# Substitutions in a minibinder against a cysteine methyltransferase

The target is a cysteine methyltransferase from Actinomycetota.

Target sequence: MADDARARRILDGVRAIPEGFVRTYGDLDPAAPRLVGRVLAGCPADVPWHRVVRADGALTQADRQAALLRADGVPLTAVGRVDLAAARLPLPPGEHLG

Starting minibinder: SVLEYFERIAAGFEDPEGKEFFRKLLASLPEDILRAIYSDPEFYINRQIALAEKKLKRAIRRGDTENIEKYRKTLKIYRRILEIIREAAKAA

This is the structural model for those sequences.
Amino acid sequence: MADDARARRILDGVRAIPEGFVRTYGDLDPAAPRLVGRVLAGCPADVPWHRVVRADGALTQADRQAALLRADGVPLTAVGRVDLAAARLPLPPGEHLG
Amino acid sequence: SVLEYFERIAAGFEDPEGKEFFRKLLASLPEDILRAIYSDPEFYINRQIALAEKKLKRAIRRGDTENIEKYRKTLKIYRRILEIIREAAKAA
Repeated sequence: MADDARARRILDGVRAIPEGFVRTYGDLDPAAPRLVGRVLAGCPADVPWHRVVRADGALTQADRQAALLRADGVPLTAVGRVDLAAARLPLPPGEHLG
Repeated sequence: SVLEYFERIAAGFEDPEGKEFFRKLLASLPEDILRAIYSDPEFYINRQIALAEKKLKRAIRRGDTENIEKYRKTLKIYRRILEIIREAAKAA
């Protein structure tokens, strides 16, 4: 697997998202948001993949993801998007967290 | 610094039990999450209060006495944290 460490960092970042919050694909890996999608497609069952949404709040897994997010208490709009202003976990300025 | 900020919040607890609960909570969180909280602490704690209120209502509806007690205690502590954060923001 090319770059298992990068995939591991993405999965750890997703595991860290608290219940009630979301992050976007770009939040998890700004250089490769499509890689985040591929990593999540094959992720272990314990990874809260439903907490990762598109930059506009849209859900990639529609009804199933919406149900999981509602169970988490994440607000959705009438058209089924996450209200990012209410639920997106902020990124710290100049994040060099390591 | 992030650690200095959270130590100031801990110092705002007058009861040792609440202070210990808060320090255990901080120790359980990854550094990335702590930095996110630090960037907007009121946003984070308000969301946690709303979630705990929803969980408490669900526990009451189900007669789940263990989770009723858990979420009442959690809400008391989170509301105290919010007060301390707001008091710190007023001090200028």

All structures and binding effects described here are predicted by computation, and none has been measured.

## D32E, I33T and L75I

The variant carrying D32E, I33T and L75I is predicted to bind more tightly than the starting design, which cannot be placed reliably on the target. In binder helix 3, T33 hydrogen-bonds to the backbone of target A16 and rests against P18, while E32 only grazes target D12, G13 and A16. Binder I75, in helix 5, makes no lasting contact. Threonine's hydroxyl may help, but no substitution is tested alone. All three are carried forward.

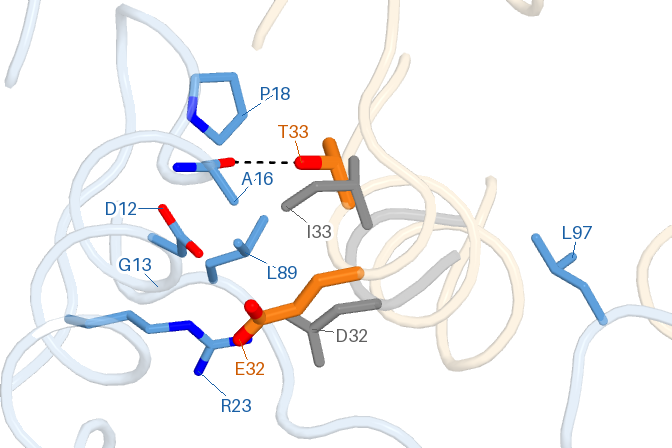
I33T and D32E near target D12, G13, A16 and P18, with old side chains gray, new ones orange and target residues blue. Throughout, dashed lines are the polar contacts of just the one model drawn; the text counts only contacts that most of the models share.

## R62A

R62A appears to leave predicted binding about where it was. Neither arginine nor alanine at this position in binder helix 4 engages the target consistently, which probably explains why the charge is dispensable. The substitution is not kept.

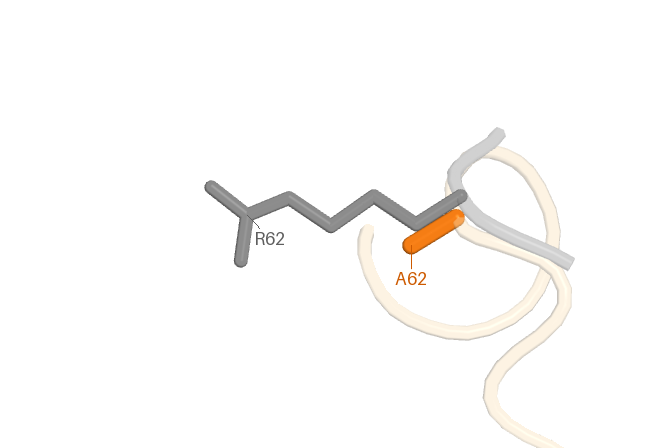
R62A, with no target residue near enough to be drawn.

## S39G, F43S and R47Q

Together, S39G, F43S and R47Q sharply reduce predicted affinity, leaving no reliable binding arrangement. In the best design so far, S39 of helix 3 hydrogen-bonds to the backbone of target L91. In helix 4, F43 lies against target F21, A86, A87, R88 and P90, and R47 bonds to the target backbone at G20, G73 and A86. Each replacement shortens or removes an interacting side chain, so any could contribute.

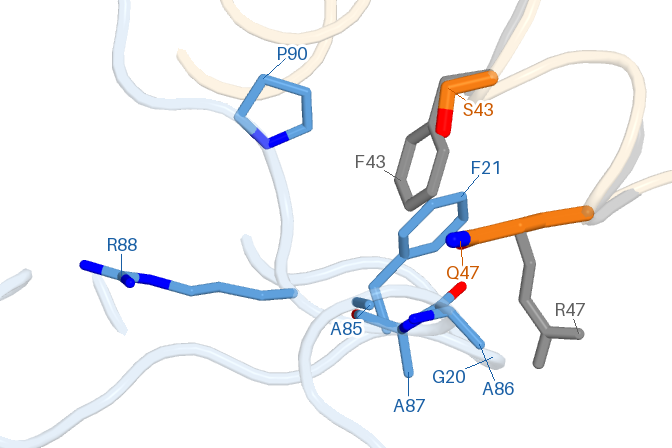
R47Q and F43S, overlaid on the earlier design's pose, near target G20, F21, A86 and P90.

## R35P, D40M and Y44R

With R35P, D40M and Y44R, the modelled complex weakens greatly and its geometry becomes uncertain. Beforehand, binder R35 bonds to the backbone of target E95, the loop residue D40 touches target P90, and Y44 in helix 4 covers target P18 and F21. Proline may distort helix 3, and arginine would bring charge to a nonpolar patch, but these effects cannot be separated.

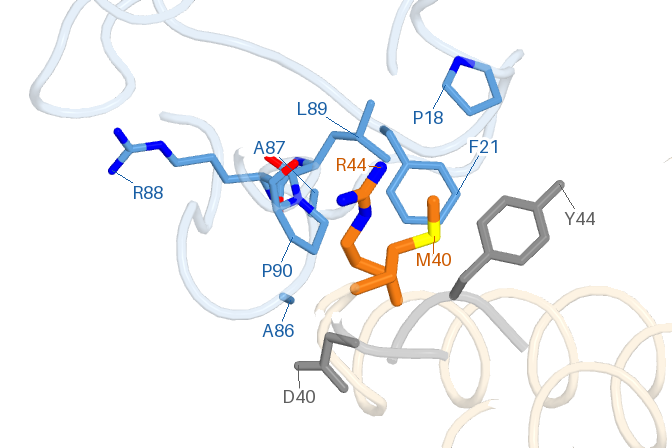
Y44R and D40M, overlaid on the earlier design's pose, near target P18, F21 and P90.

## A36M

The A36M variant is expected to bind less tightly than the best design so far. Binder A36, in helix 3, sets its methyl group against target L89, whereas the methionine variant has no dependable placement. The helix probably approaches too closely here to accommodate a long side chain.

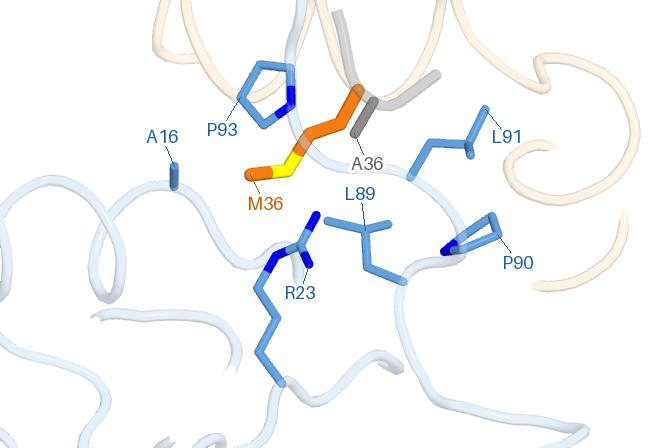
A36M near target R23, L89, P90 and L91.

## E31M, F43E and L51H

The combination of E31M, F43E and L51H looks like a large step backward in the predictions. Binder E31 ordinarily meets target L97, F43 occupies the patch around target F21 and P90, and L51 touches target E19. The variant finds no convincing orientation. Burying a carboxylate in place of the phenyl ring is a plausible cause, although the other substitutions may contribute.

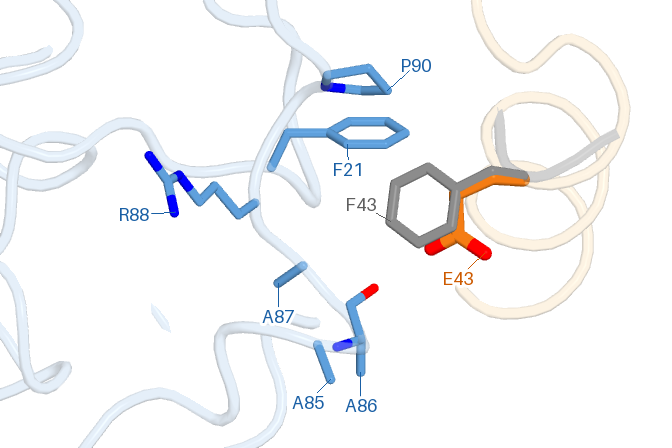
F43E, overlaid on the earlier design's pose, near target F21, A86, A87 and P90.

## E32F, T33M and L51Y

As a group, E32F, T33M and L51Y strongly lower computed affinity, and the binder's position becomes unresolved. Previously, E32 brushes the target near A16, T33 bonds to that residue's backbone, and L51 contacts target E19. All three replacements are bulkier, and methionine lacks threonine's hydroxyl, so crowding or a lost hydrogen bond could be responsible.

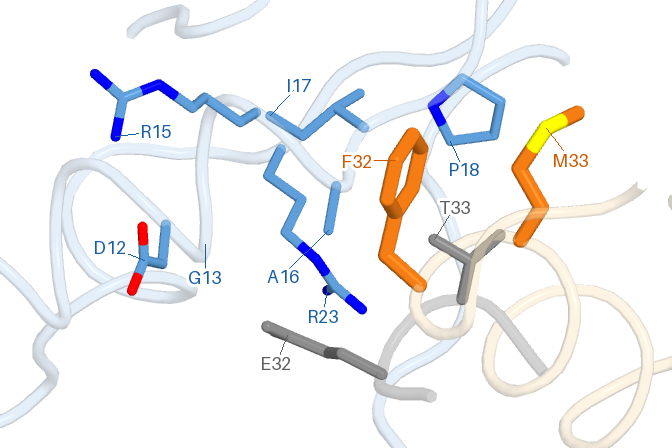
E32F and T33M, overlaid on the earlier design's pose, near target D12, G13, A16 and P18.

## F43H

Owing to F43H, the predicted complex weakens. Binder H43 still touches target A86 and P90 and adds a hydrogen bond to the A86 backbone, but it loses phenylalanine's contacts with target F21, A87 and R88. The smaller, more polar ring apparently gives up more in nonpolar coverage than the bond returns.

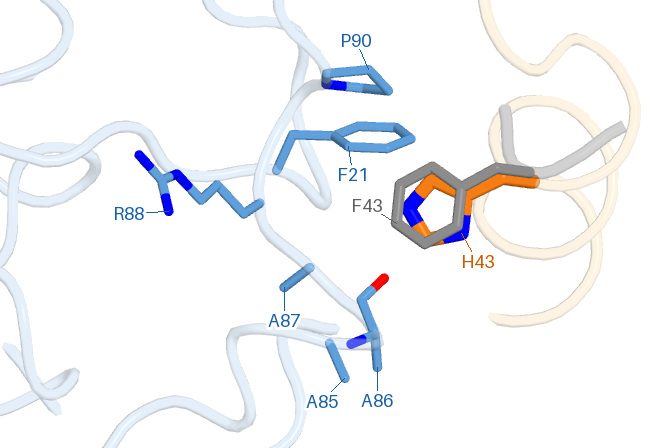
F43H near target F21, A86, A87, R88 and P90.

## A36L

The A36L variant is predicted to bind far less tightly than the best design so far. Where alanine fits against target L89, leucine yields no trustworthy complex. Since leucine and methionine are both hydrophobic and both fare worse, size is the likely constraint at binder position 36.

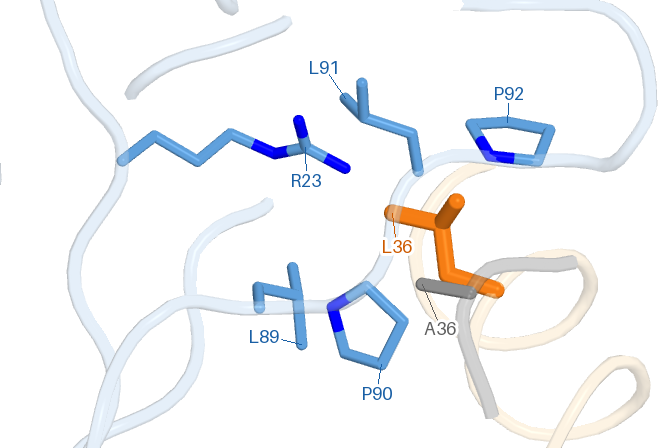
A36L near target R23, L89, P90 and L91.

## L51V

L51V emerges as a predicted improvement and is carried forward. In helix 4, leucine's contact with target E19 gives way to a valine contact with target G73. Binder Q48 now reaches target F21, although R47 loses its bond to the backbone of target G20. The shorter side chain may let the helix settle more favorably against these target loops.

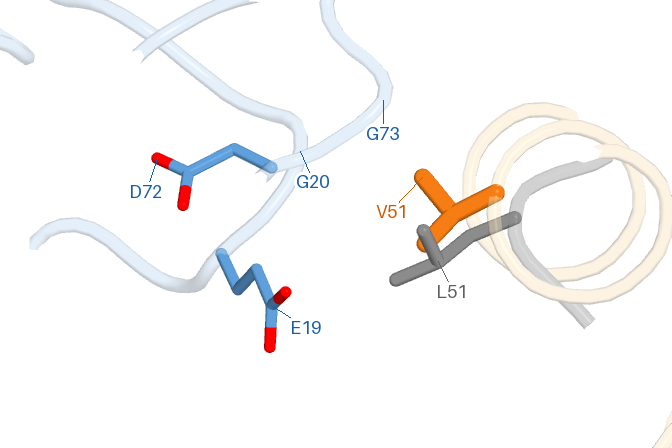
L51V near target E19, G20, D72 and G73.

## I37F

I37F greatly enhances predicted affinity and is also retained. Neither residue at this helix 3 position makes a persistent target contact, so direct interaction does not explain the gain. Nearby, binder A36 gains contact with target P90, Y38 reaches target L97, and R35 recovers the bond to the target E95 backbone seen earlier. Phenylalanine may alter the binder's internal packing and so present the helix better.

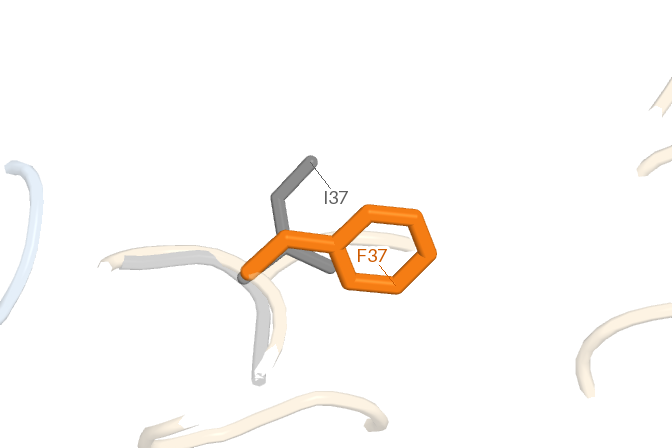
I37F, with no target residue near enough to be drawn.

## F43Y

With F43Y, the modelled complex weakens. Binder Y43 keeps contact with target F21, A86 and P90 and adds hydrogen bonds to the target backbone at A86, A87 and R88. Other contacts shift: E32 leaves target P93, S39 moves from target L91 to P93, and R47 no longer lies against target G20. Accommodating the hydroxyl and stripping it of water may cost more than its bonds provide.

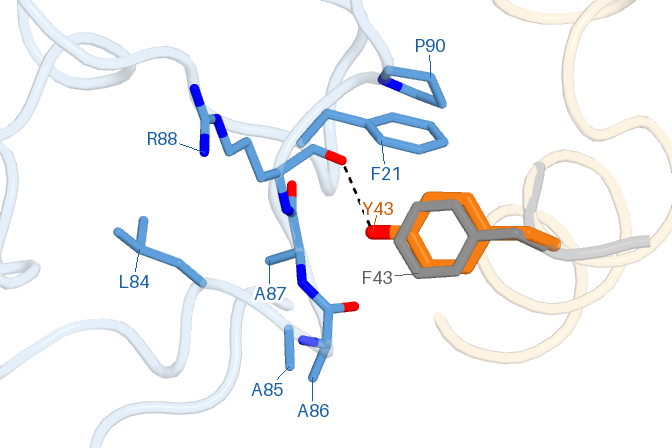
F43Y near target F21, A86, A87, R88 and P90.

## F43Y, Y44I and K90R

The variant with F43Y, Y44I and K90R is expected to bind much less tightly than the best design so far. Y43 again bonds to the target backbone, while I44 keeps target F21 but exchanges P18 and L89 for P90. Binder R90, in helix 5, has no stable target partner. Helix 3 also loses contacts with target L91, P93 and L97, suggesting a disturbance beyond the substituted sites.

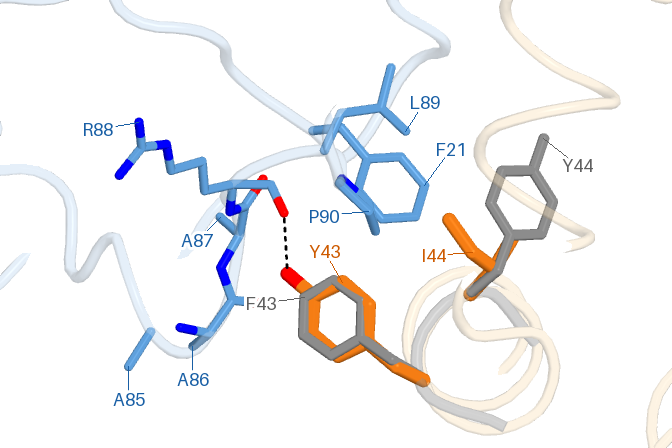
F43Y and Y44I near target F21, A86, L89 and P90.

## Y44I

On its own, Y44I looks like a major predicted setback. Binder Y44 spans target P18, F21 and L89, whereas isoleucine reaches only F21 and P90. A new bond from binder K54 to the backbone of target R70 does not compensate. The long aromatic side chain appears to bridge the target loops in a way that a short, branched one cannot.

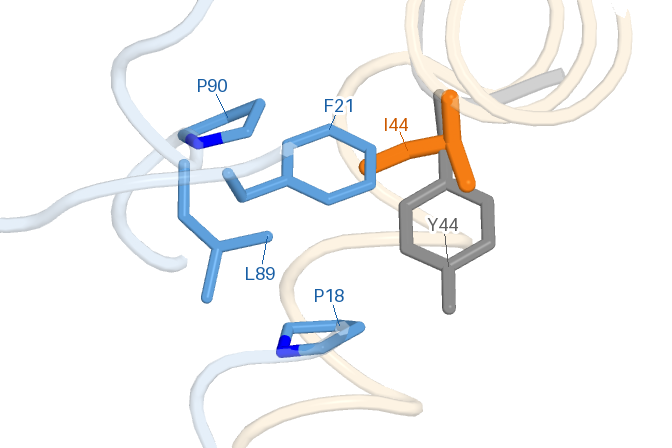
Y44I near target P18, F21, L89 and P90.

## F21A, F43Y and Y44I

Combining F21A, F43Y and Y44I severely reduces computed affinity and leaves the binding mode undefined. The binder's own F21, in helix 2, has no regular contact with the target, though removing its ring might loosen the fold. The other substitutions alter the aromatic pair against target F21, and each is already unfavorable alone.

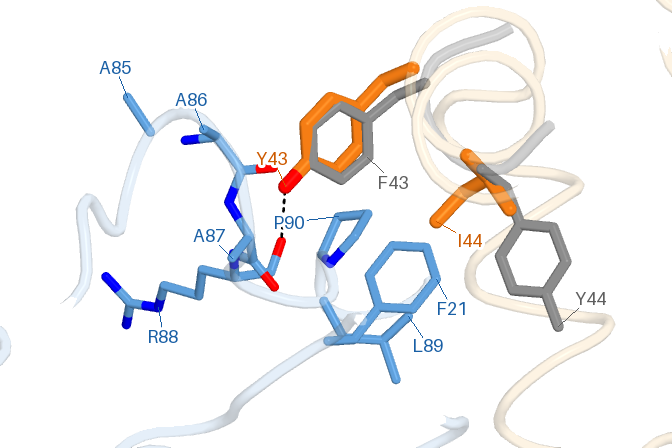
F43Y and Y44I beside target F21, A87, R88, L89 and P90.

## L25Y, F43Y and R62A

Following L25Y, F43Y and R62A, the predicted complex weakens. Binder positions 25, in helix 2, and 62 form no sustained target contact before or after. Y43 makes its backbone bonds again, but R35 loses its bond to target E95 and Y38 leaves target L97. The outcome resembles that of F43Y alone, with no sign of rescue by the other substitutions.

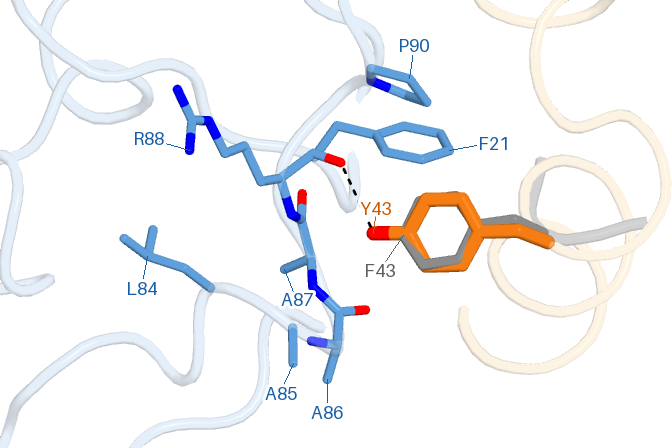
F43Y beside target F21, A86, A87, R88 and P90.

## R47M

The R47M variant is predicted to bind far more weakly than the best design so far. In that design, R47 hydrogen-bonds to the backbone of target G20 and G73 and lies along G20, F21, P75 and A87. Methionine preserves much of the packing but loses target P75 and the hydrogen bonds, and helix 3 sheds contacts too. Arginine's guanidinium group therefore seems to be an anchor.

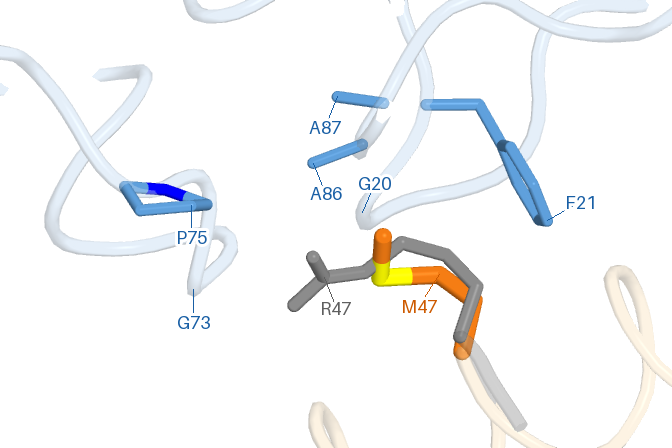
R47M near target G20, F21, G73, P75 and A87.

## K90R

K90R appears to make little difference to predicted binding and is not adopted. It preserves the positive charge at a helix 5 position where neither side chain holds a contact with the target.

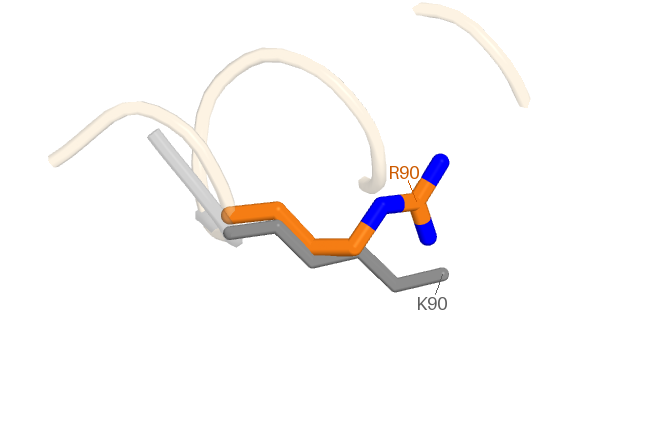
K90R, with no target residue near enough to be drawn.

## R35Y

R35Y lowers predicted affinity. Binder Y35 rests against target P92 in place of arginine's hydrogen bond to the E95 backbone. Although F43 gains contact with target R88, binder E32, Y38 and S39 lose target P93, L97 and L91, respectively. Arginine may help hold this target loop alongside helix 3.

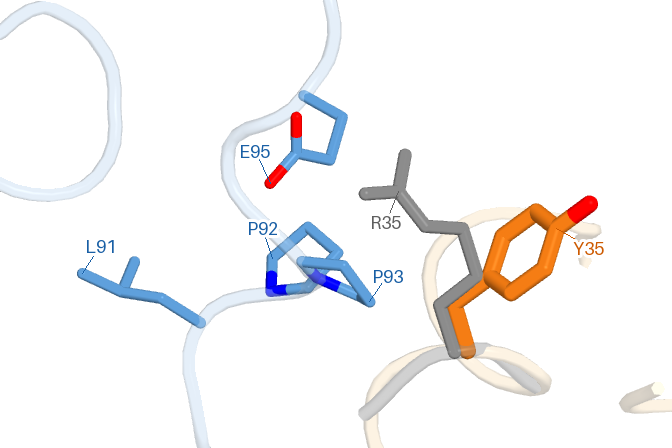
R35Y near target L91, P92, P93 and E95.

## The resulting design and the target's preferences

The best design overall carries D32E, I33T, I37F, L51V and L75I. Its interface is modelled with confidence, and it is predicted to bind far better than the starting design.

Final sequence: SVLEYFERIAAGFEDPEGKEFFRKLLASLPEETLRAFYSDPEFYINRQIAVAEKKLKRAIRRGDTENIEKYRKTIKIYRRILEIIREAAKAA

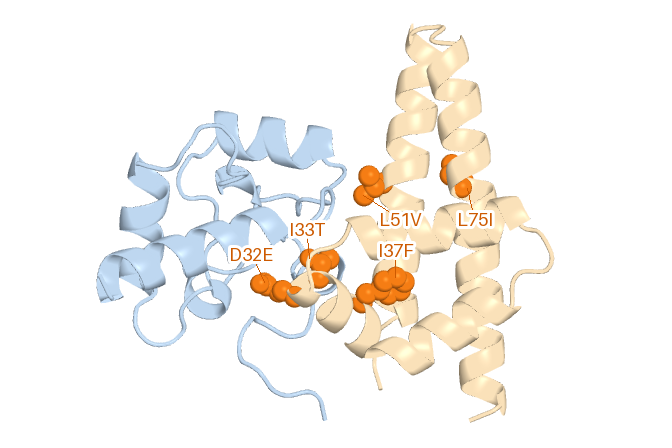
The whole final complex, with the target pale blue, the binder pale orange and side chains that differ from the start as orange spheres.

The predictions favor a binder whose helix 4 covers the nonpolar surface around target F21 and bonds to the neighboring backbone. Position 43 does best with phenylalanine, even against rings that add hydrogen bonds. Position 44 favors tyrosine, which reaches target P18 and L89, and position 47 favors arginine, which bonds to target G20 and G73. At binder position 51, compact valine is preferred to leucine. Further along, K55 forms a salt bridge with target E19 and R58 bonds to the backbone of target R70 and A71, though neither is tested by substitution.

In helix 3, the predictions favor a small alanine at 36 against target L89, arginine at 35 for the target E95 backbone, and phenylalanine at 37, probably as internal support. Binder T33 bonds to target A16, and E32 forms a salt bridge with target R23 in the final complex, but their separate contributions are unknown. The changes to avoid, on these predictions, are added bulk at 36, polar groups at 43, a short aliphatic residue at 44, and loss of arginine at 35 or 47.